# Binding an XRE family regulator, mutation by mutation

A tyrosine, set beside a valine in a short stretch of helix, is the landmark of this site on an XRE family transcriptional regulator from Burkholderiales. All structures and outcomes here are inferred by computation, not measured.

Target: MQSSRLNPPAQKDLRRAFAEAIVERRNELAVSQEMLAEACDLSVSYVSLLERGQRNLTVYSAAKLAAALGMQTSQLVLLAEAKLKNLKRQ

Starting binder, 94 residues: SDLEEEIEELEDQIYEVERQLYNAFKKNGLKPRYEDEDEDSIFLAIMRFFDNGEKYNNPEIKELFLKLIELEKQLDEAEQELDEEEEEDDEDDD

Structure prediction before any mutation:
Amino acid sequence: MQSSRLNPPAQKDLRRAFAEAIVERRNELAVSQEMLAEACDLSVSYVSLLERGQRNLTVYSAAKLAAALGMQTSQLVLLAEAKLKNLKRQ
Amino acid sequence: SDLEEEIEELEDQIYEVERQLYNAFKKNGLKPRYEDEDEDSIFLAIMRFFDNGEKYNNPEIKELFLKLIELEKQLDEAEQELDEEEEEDDEDDD
């Protein structure tokens, strides 16, 4: 949670939606977190936190992740929105 | 720590730029899909328009995206540096 702001618990659904989208696509490509981190020039710890929904995704990191996952940034967003819709139905 | 303060300051600056981008989208007739103006709706709108920068051909929007990317690079670097400093705390695995 960002320290200077009140973020309601519902915003964690977006982090989980992106985490699920990244995990799903990485598994489709059969690449490890280490390989993804190297491709994005991010630490393995950072990628692990993102995939566990424990770190907010920035636009910059999202663009790097999408490129490493063989997709446009807008395609990653669409996948995450589909995941978000399913989380809210639960 | 000084690094945690830097991260907080960067996060505040990023949010302000994101709000400026969102307002620039509306000013230029690029209505976000979501009617709510919370942080999630703003972030998703920015992400959706990220790939279409050339399509908008708007100097204000392009400049704001460049500013956002620069701030986010600094944030990514600071957060990764903080993770290295807290390596022992990461061993507690939650």

Mutated residues always belong to the binder, and target residues are marked as such. Each mutant is made from the running best and compared with it.

## Serine in place of Tyr15, tyrosine in place of Leu44, isoleucine in place of Gln80

Problem. Leu44, in helix 2, rests against target Leu14 and Phe18. Tyr15 grazes target Arg5, and Gln80 has no steady partner. How does this mutant fare?

Solution. The modelled interaction gets weaker, so the starting design stays. Tyr44 adds target Val77, Glu81 and Leu84, Ser15 touches nothing steadily, and Ile80 brushes target Ser43. Binder Asp40 loses target Leu14, so the larger ring may crowd its neighbors, though no mutation is isolated.

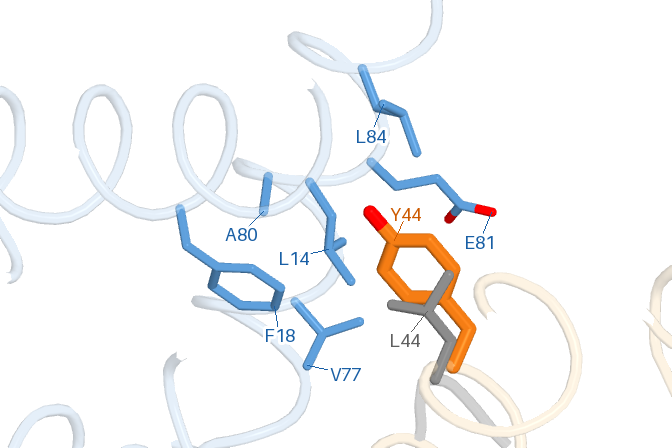
Tyrosine in place of Leu44 near target Leu14, Phe18 and Val77, with the old side chain gray, the new orange and target residues blue. Only one of the repeated predictions is pictured each time, with dashes for its possible hydrogen bonds; the discussion ignores those that don't recur across predictions.

## Phenylalanine in place of Tyr34, arginine in place of Asp40

Problem. Tyr34, in a loop, hydrogen-bonds to target Glu81, while Asp40 lies against target Gln11 and Leu14. Do these contacts matter?

Solution. Predicted binding is essentially unchanged, and neither mutation is kept. Phe34 loses the hydrogen bond. Arg40 meets target Leu14 and Leu84 but approaches the like-charged target Lys88. Either the old contacts contribute little or the effects cancel.

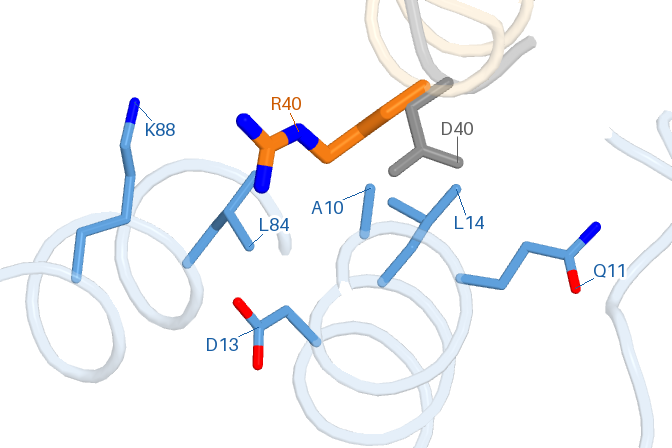
Arginine in place of Asp40, with target Gln11, Leu14, Leu84 and Lys88.

## Arginine in place of Glu72, lysine in place of Asp76

Problem. In helix 3, Glu72 lies across target Thr58, Val59 and Tyr60, hydrogen-bonding to the backbone of the last two. Asp76 skims target Ser61. What does reversing both charges do?

Solution. The calculation strongly disfavors the mutant, which is dropped, and finds no reliable pose. Backbone NH groups pair well with a carboxylate, and arginine cannot accept their hydrogen bonds, making position 72 the likelier cause.

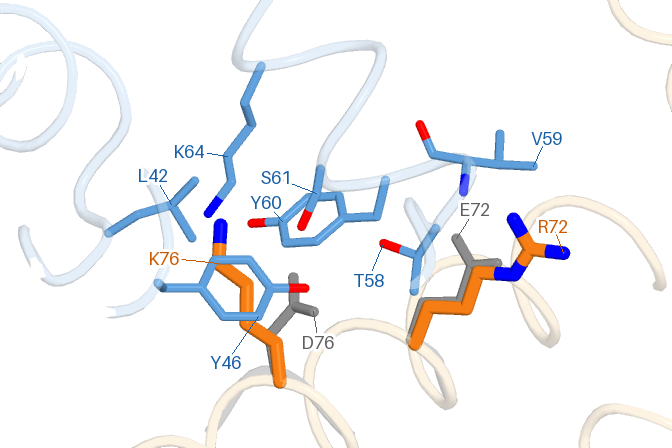
Arginine in place of Glu72 and lysine in place of Asp76, overlaid on the earlier pose near target Thr58, Val59, Tyr60 and Ser61.

## Lysine in place of Glu8, glycine in place of Tyr15

Problem. In helix 1, Glu8 has no steady target contact and Tyr15 only grazes target Arg5. What follows from replacing them?

Solution. The modelled interaction holds about level, and the running best stands. Neither new residue engages the target, although helix 3 gains contacts with target Tyr46 and Thr58. Tyr15 looks dispensable, suggesting that its loss did not cause the first mutant's decline.

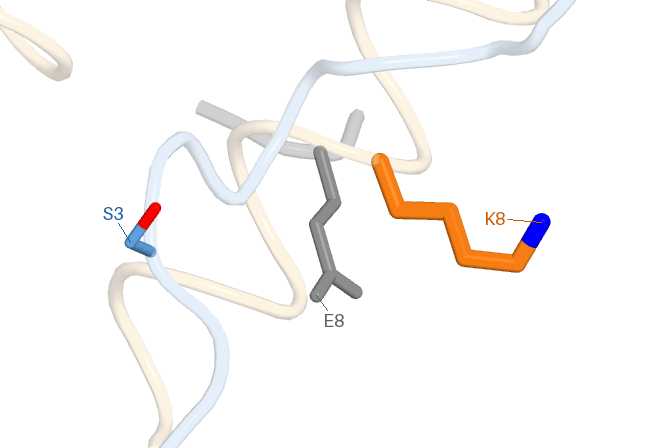
Lysine in place of Glu8, with target Ser3.

## Isoleucine in place of Glu79

Problem. Glu79, in helix 3, forms a salt bridge with target Arg55. How does a hydrocarbon side chain compare?

Solution. The calculation has no real preference, so glutamate stays. Ile79 makes only a glancing contact with target Arg55. The bridge may be worth little because water competes for both charges.

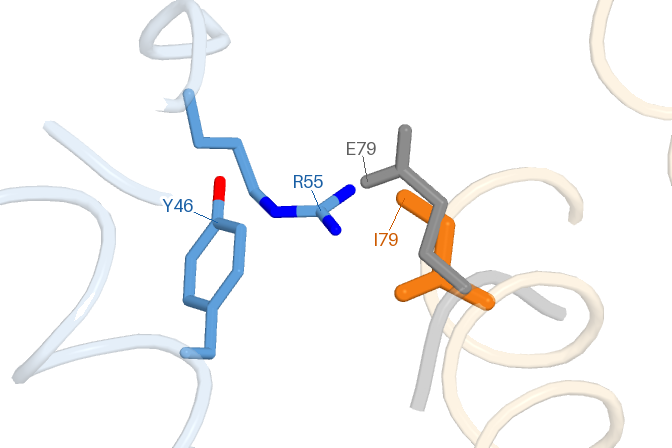
Isoleucine in place of Glu79, with target Tyr46 and Arg55.

## Leucine in place of Glu39, tyrosine in place of Glu72

Problem. Glu39, in helix 2, brushes target Arg5, Asn7 and Gln11. Glu72 bonds to the backbone of target Val59 and Tyr60. How do uncharged replacements fare?

Solution. Predicted binding is sharply reduced, and the mutant is discarded. No dependable pose emerges. Given Glu39's faint contacts, the probable cause is a bulky ring unable to reproduce Glu72's hydrogen bonds.

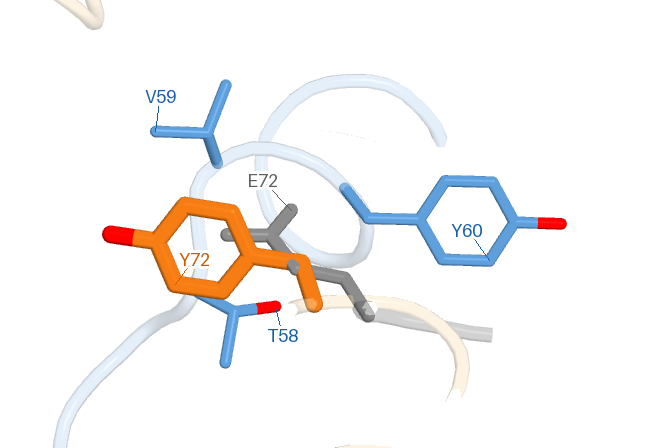
Tyrosine in place of Glu72, with target Thr58, Val59 and Tyr60.

## Asparagine in place of Asp40, tryptophan in place of Leu44, asparagine in place of Ile46

Problem. Along helix 2, Asp40 touches target Gln11 and Leu14, Leu44 touches target Leu14 and Phe18, and Ile46 touches target Val59. What is the net effect?

Solution. The combination is expected to hurt and is not kept. Trp44 extends to target Val77, Ala80, Glu81 and Leu84, but both asparagines largely disengage. The pose shifts, costing binder Phe43, Met47 and Leu68 some packing. Excess bulk at 44 or lost hydrophobic contact at 46 could explain this.

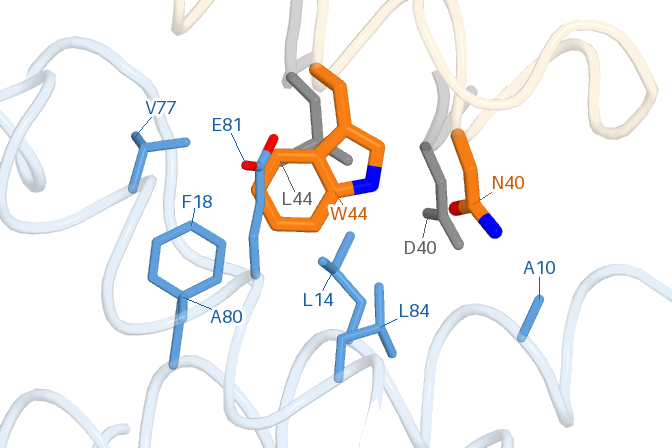
Tryptophan in place of Leu44 and asparagine in place of Asp40, with target Leu14, Phe18, Val77 and Leu84.

## Glutamine in place of Ile69

Problem. Ile69, in helix 3, leans on target Tyr60. What does a polar side chain do here?

Solution. The modelled interaction gets stronger, making this mutant the running best. Gln69 still meets target Tyr60, but the pose shifts. Binder Phe50 now packs against that ring, and binder Glu54 and the backbone of Phe65 hydrogen-bond to it, while binder Lys73 lets go. Unbranched, flexible glutamine may let the tyrosine settle more snugly.

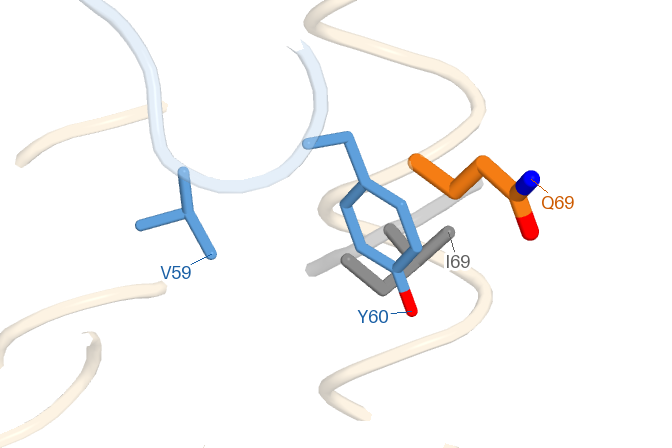
Glutamine in place of Ile69, with target Val59 and Tyr60.

## Glycine in place of Phe43, leucine in place of Gln80

Problem. Phe43, in helix 2, nestles among target Phe18, Leu57, Thr58 and Val59. Gln80 has no steady partner. What happens to predicted binding?

Solution. It is reduced, and the running best is retained. Gly43 scarcely reaches target Val59, and Leu80 only skims target Ser43. The pose moves, breaking binder Phe65's backbone bond to target Tyr60. Removing the ring probably leaves a hydrophobic hollow unfilled.

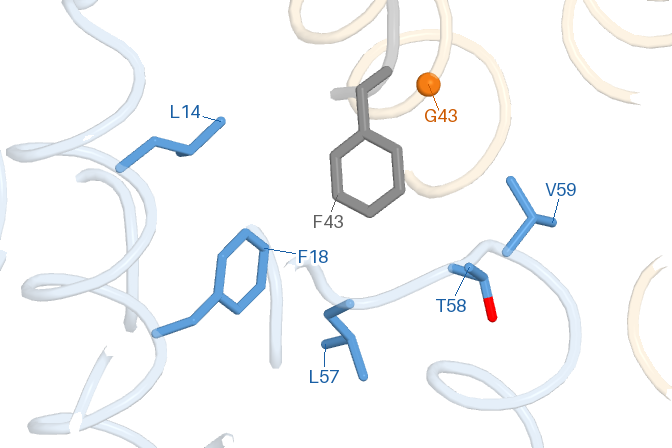
Glycine in place of Phe43, with target Phe18, Leu57, Thr58 and Val59.

## Histidine in place of Asn28, leucine in place of Met47, tyrosine in place of Gln80

Problem. Met47, in helix 2, contacts target Phe18, Ala62, Thr73 and Val77. Asn28 and Gln80 make no lasting contact. How does the trio compare?

Solution. The calculation favors it, and all three mutations carry forward. Leu47 keeps methionine's partners and adds target Val59, while His28 and Tyr80 stay clear. Compact leucine may fit this largely nonpolar patch better, though the credit cannot be divided.

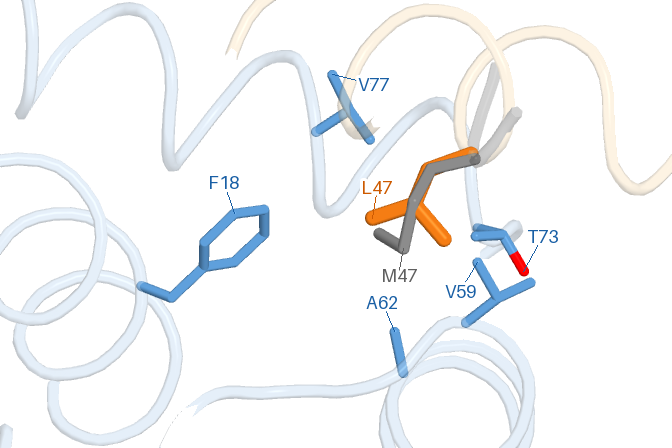
Leucine in place of Met47, with target Phe18, Val59, Ala62, Thr73 and Val77.

## Tryptophan in place of Glu18

Problem. Glu18, in helix 1, just reaches target Val59. What difference does a large aromatic make?

Solution. Next to none is predicted, so Glu18 remains. Trp18 touches the valine just as lightly, and binder Phe65 loses its packing against target Tyr60. This position seems too peripheral to exploit the ring.

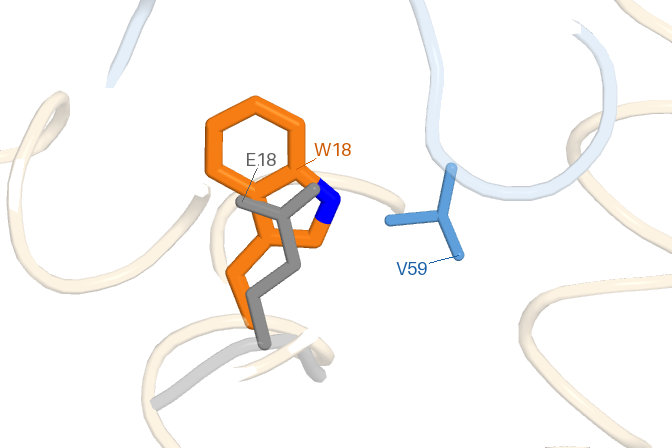
Tryptophan in place of Glu18, with target Val59.

## Methionine in place of Arg48, arginine in place of Asp76

Problem. Arg48, in helix 2, forms a salt bridge with target Glu81, and Asp76 skims target Ser61. How does this pair of mutations fare?

Solution. Predicted binding is improved, and both join the running best. Met48 trades the bridge for packing against target Ser74 and Val77. Arg76 lies along target Tyr46 and hydrogen-bonds to target Thr58 and Ser61, its length apparently suiting those hydroxyls. Either mutation could be responsible.

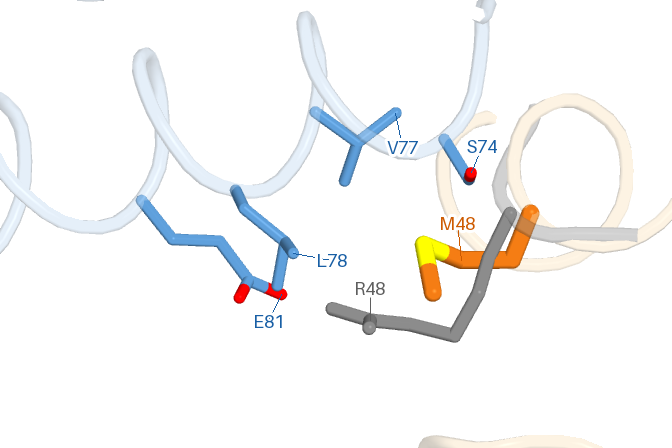
Methionine in place of Arg48, with target Ser74, Val77, Leu78 and Glu81.

## Histidine in place of Leu68

Problem. Leu68, in helix 3, sits against target Val59 and Tyr60. What does an imidazole ring do there?

Solution. This mutation is expected to hurt, so leucine stays. His68 adds target Thr58, and some contacts appear elsewhere. However, binder Phe50 and Phe65 lose interactions with target Tyr60, and binder Leu47 loses target Phe18. A polar ring probably unsettles this hydrophobic cluster.

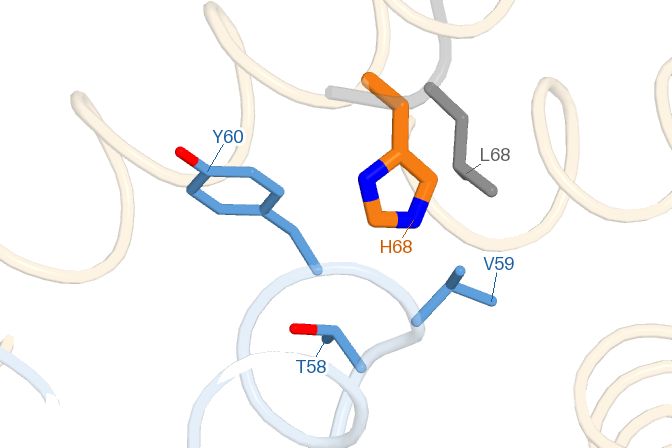
Histidine in place of Leu68, with target Thr58, Val59 and Tyr60.

## Aspartate in place of Glu39, methionine in place of Phe65

Problem. Glu39 now lacks a steady partner. Phe65, in helix 3, packs against target Tyr60 and hydrogen-bonds to it through the backbone. Which way does the calculation go?

Solution. It favors the mutant, which becomes the running best. Met65 preserves both interactions, and Asp39 stays unengaged. Binder Met48 gains target Leu78 and binder Arg76 bonds to target Tyr46, while binder Leu47 loses target Phe18. Methionine's flexibility may help, but the contacts offer no clear explanation.

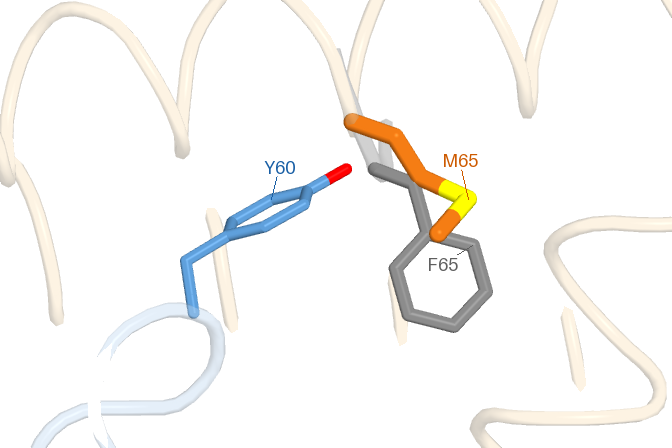
Methionine in place of Phe65, with target Tyr60.

## Isoleucine in place of Glu72, phenylalanine in place of Asp83

Problem. Glu72 now hydrogen-bonds to target Thr58 and the backbone of target Val59, Tyr60 and Ser61. Asp83, also in helix 3, forms a salt bridge with target Arg55. What do hydrophobic replacements do?

Solution. The modelled interaction gets much weaker, and both are rejected. Ile72 touches target Thr58 and Tyr60 without hydrogen bonding, Phe83 has no steady partner, and binder Phe50 and Met65 release target Tyr60. Losing the carboxylate at 72 likely dominates, though the broken bridge may contribute.

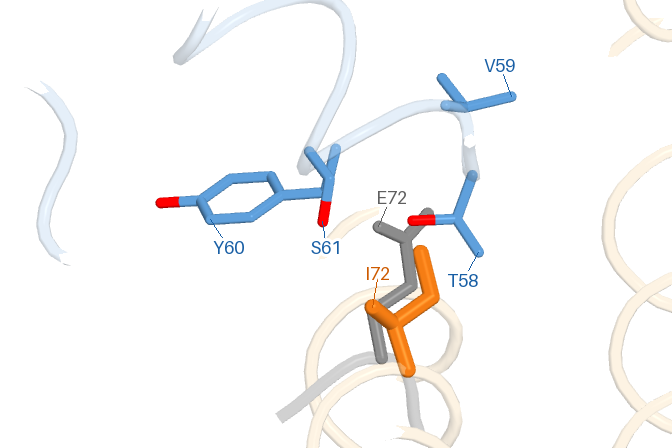
Isoleucine in place of Glu72, with target Thr58, Val59, Tyr60 and Ser61.

## Glutamine in place of Asp40, glycine in place of Asp51, lysine in place of Glu72

Problem. Asp40 touches target Leu14, Asp51 grazes target Gln72 and Thr73, and Glu72 bonds to the target backbone from Val59 to Ser61. What is the result?

Solution. A large drop in binding is predicted, with no trustworthy pose, so the running best stands. Lysine presumably offers a hydrogen-bond donor where an acceptor is needed, and glycine may also loosen helix 2.

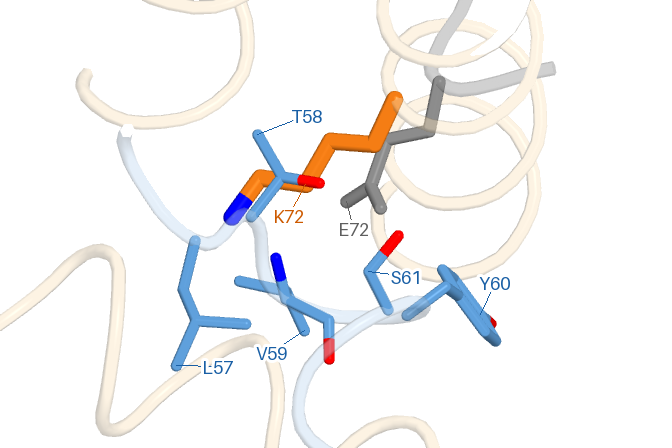
Lysine in place of Glu72, overlaid on the earlier pose near target Thr58, Val59, Tyr60 and Ser61.

## What this target wants

The overall best carries His28, Asp39, Leu47, Met48, Met65, Gln69, Arg76 and Tyr80. The calculation favors it strongly over the start and is confident of its interface.

Final binder: SDLEEEIEELEDQIYEVERQLYNAFKKHGLKPRYEDEDDDSIFLAILMFFDNGEKYNNPEIKELMLKLQELEKQLREAEYELDEEEEEDDEDDD

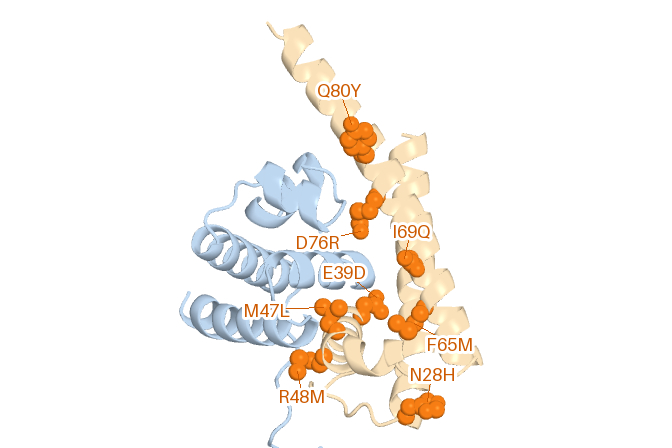
The final complex, with the target pale blue, the binder pale orange and side chains that differ from the start as orange spheres.

Above all, the predictions favor glutamate at binder position 72, accepting hydrogen bonds from the target backbone at Val59 to Ser61. Every mutant lacking it fares far worse, although each carries other mutations too.

They also favor a hydrophobic face of binder Phe43, Leu44, Ile46, Leu47 and Met48 over target Leu14, Phe18, Val59 and Val77. Target Tyr60 appears best surrounded by binder Phe50, Met65, Leu68 and a flexible Gln69, with binder Arg76 reaching the nearby hydroxyls. The salt bridges from binder positions 48 and 79 seem dispensable.

The predictions argue against replacing Glu72 or putting histidine at 68 and, less certainly, against glycine at 43 or large aromatics at 44, even where a bigger side chain touches more of the target.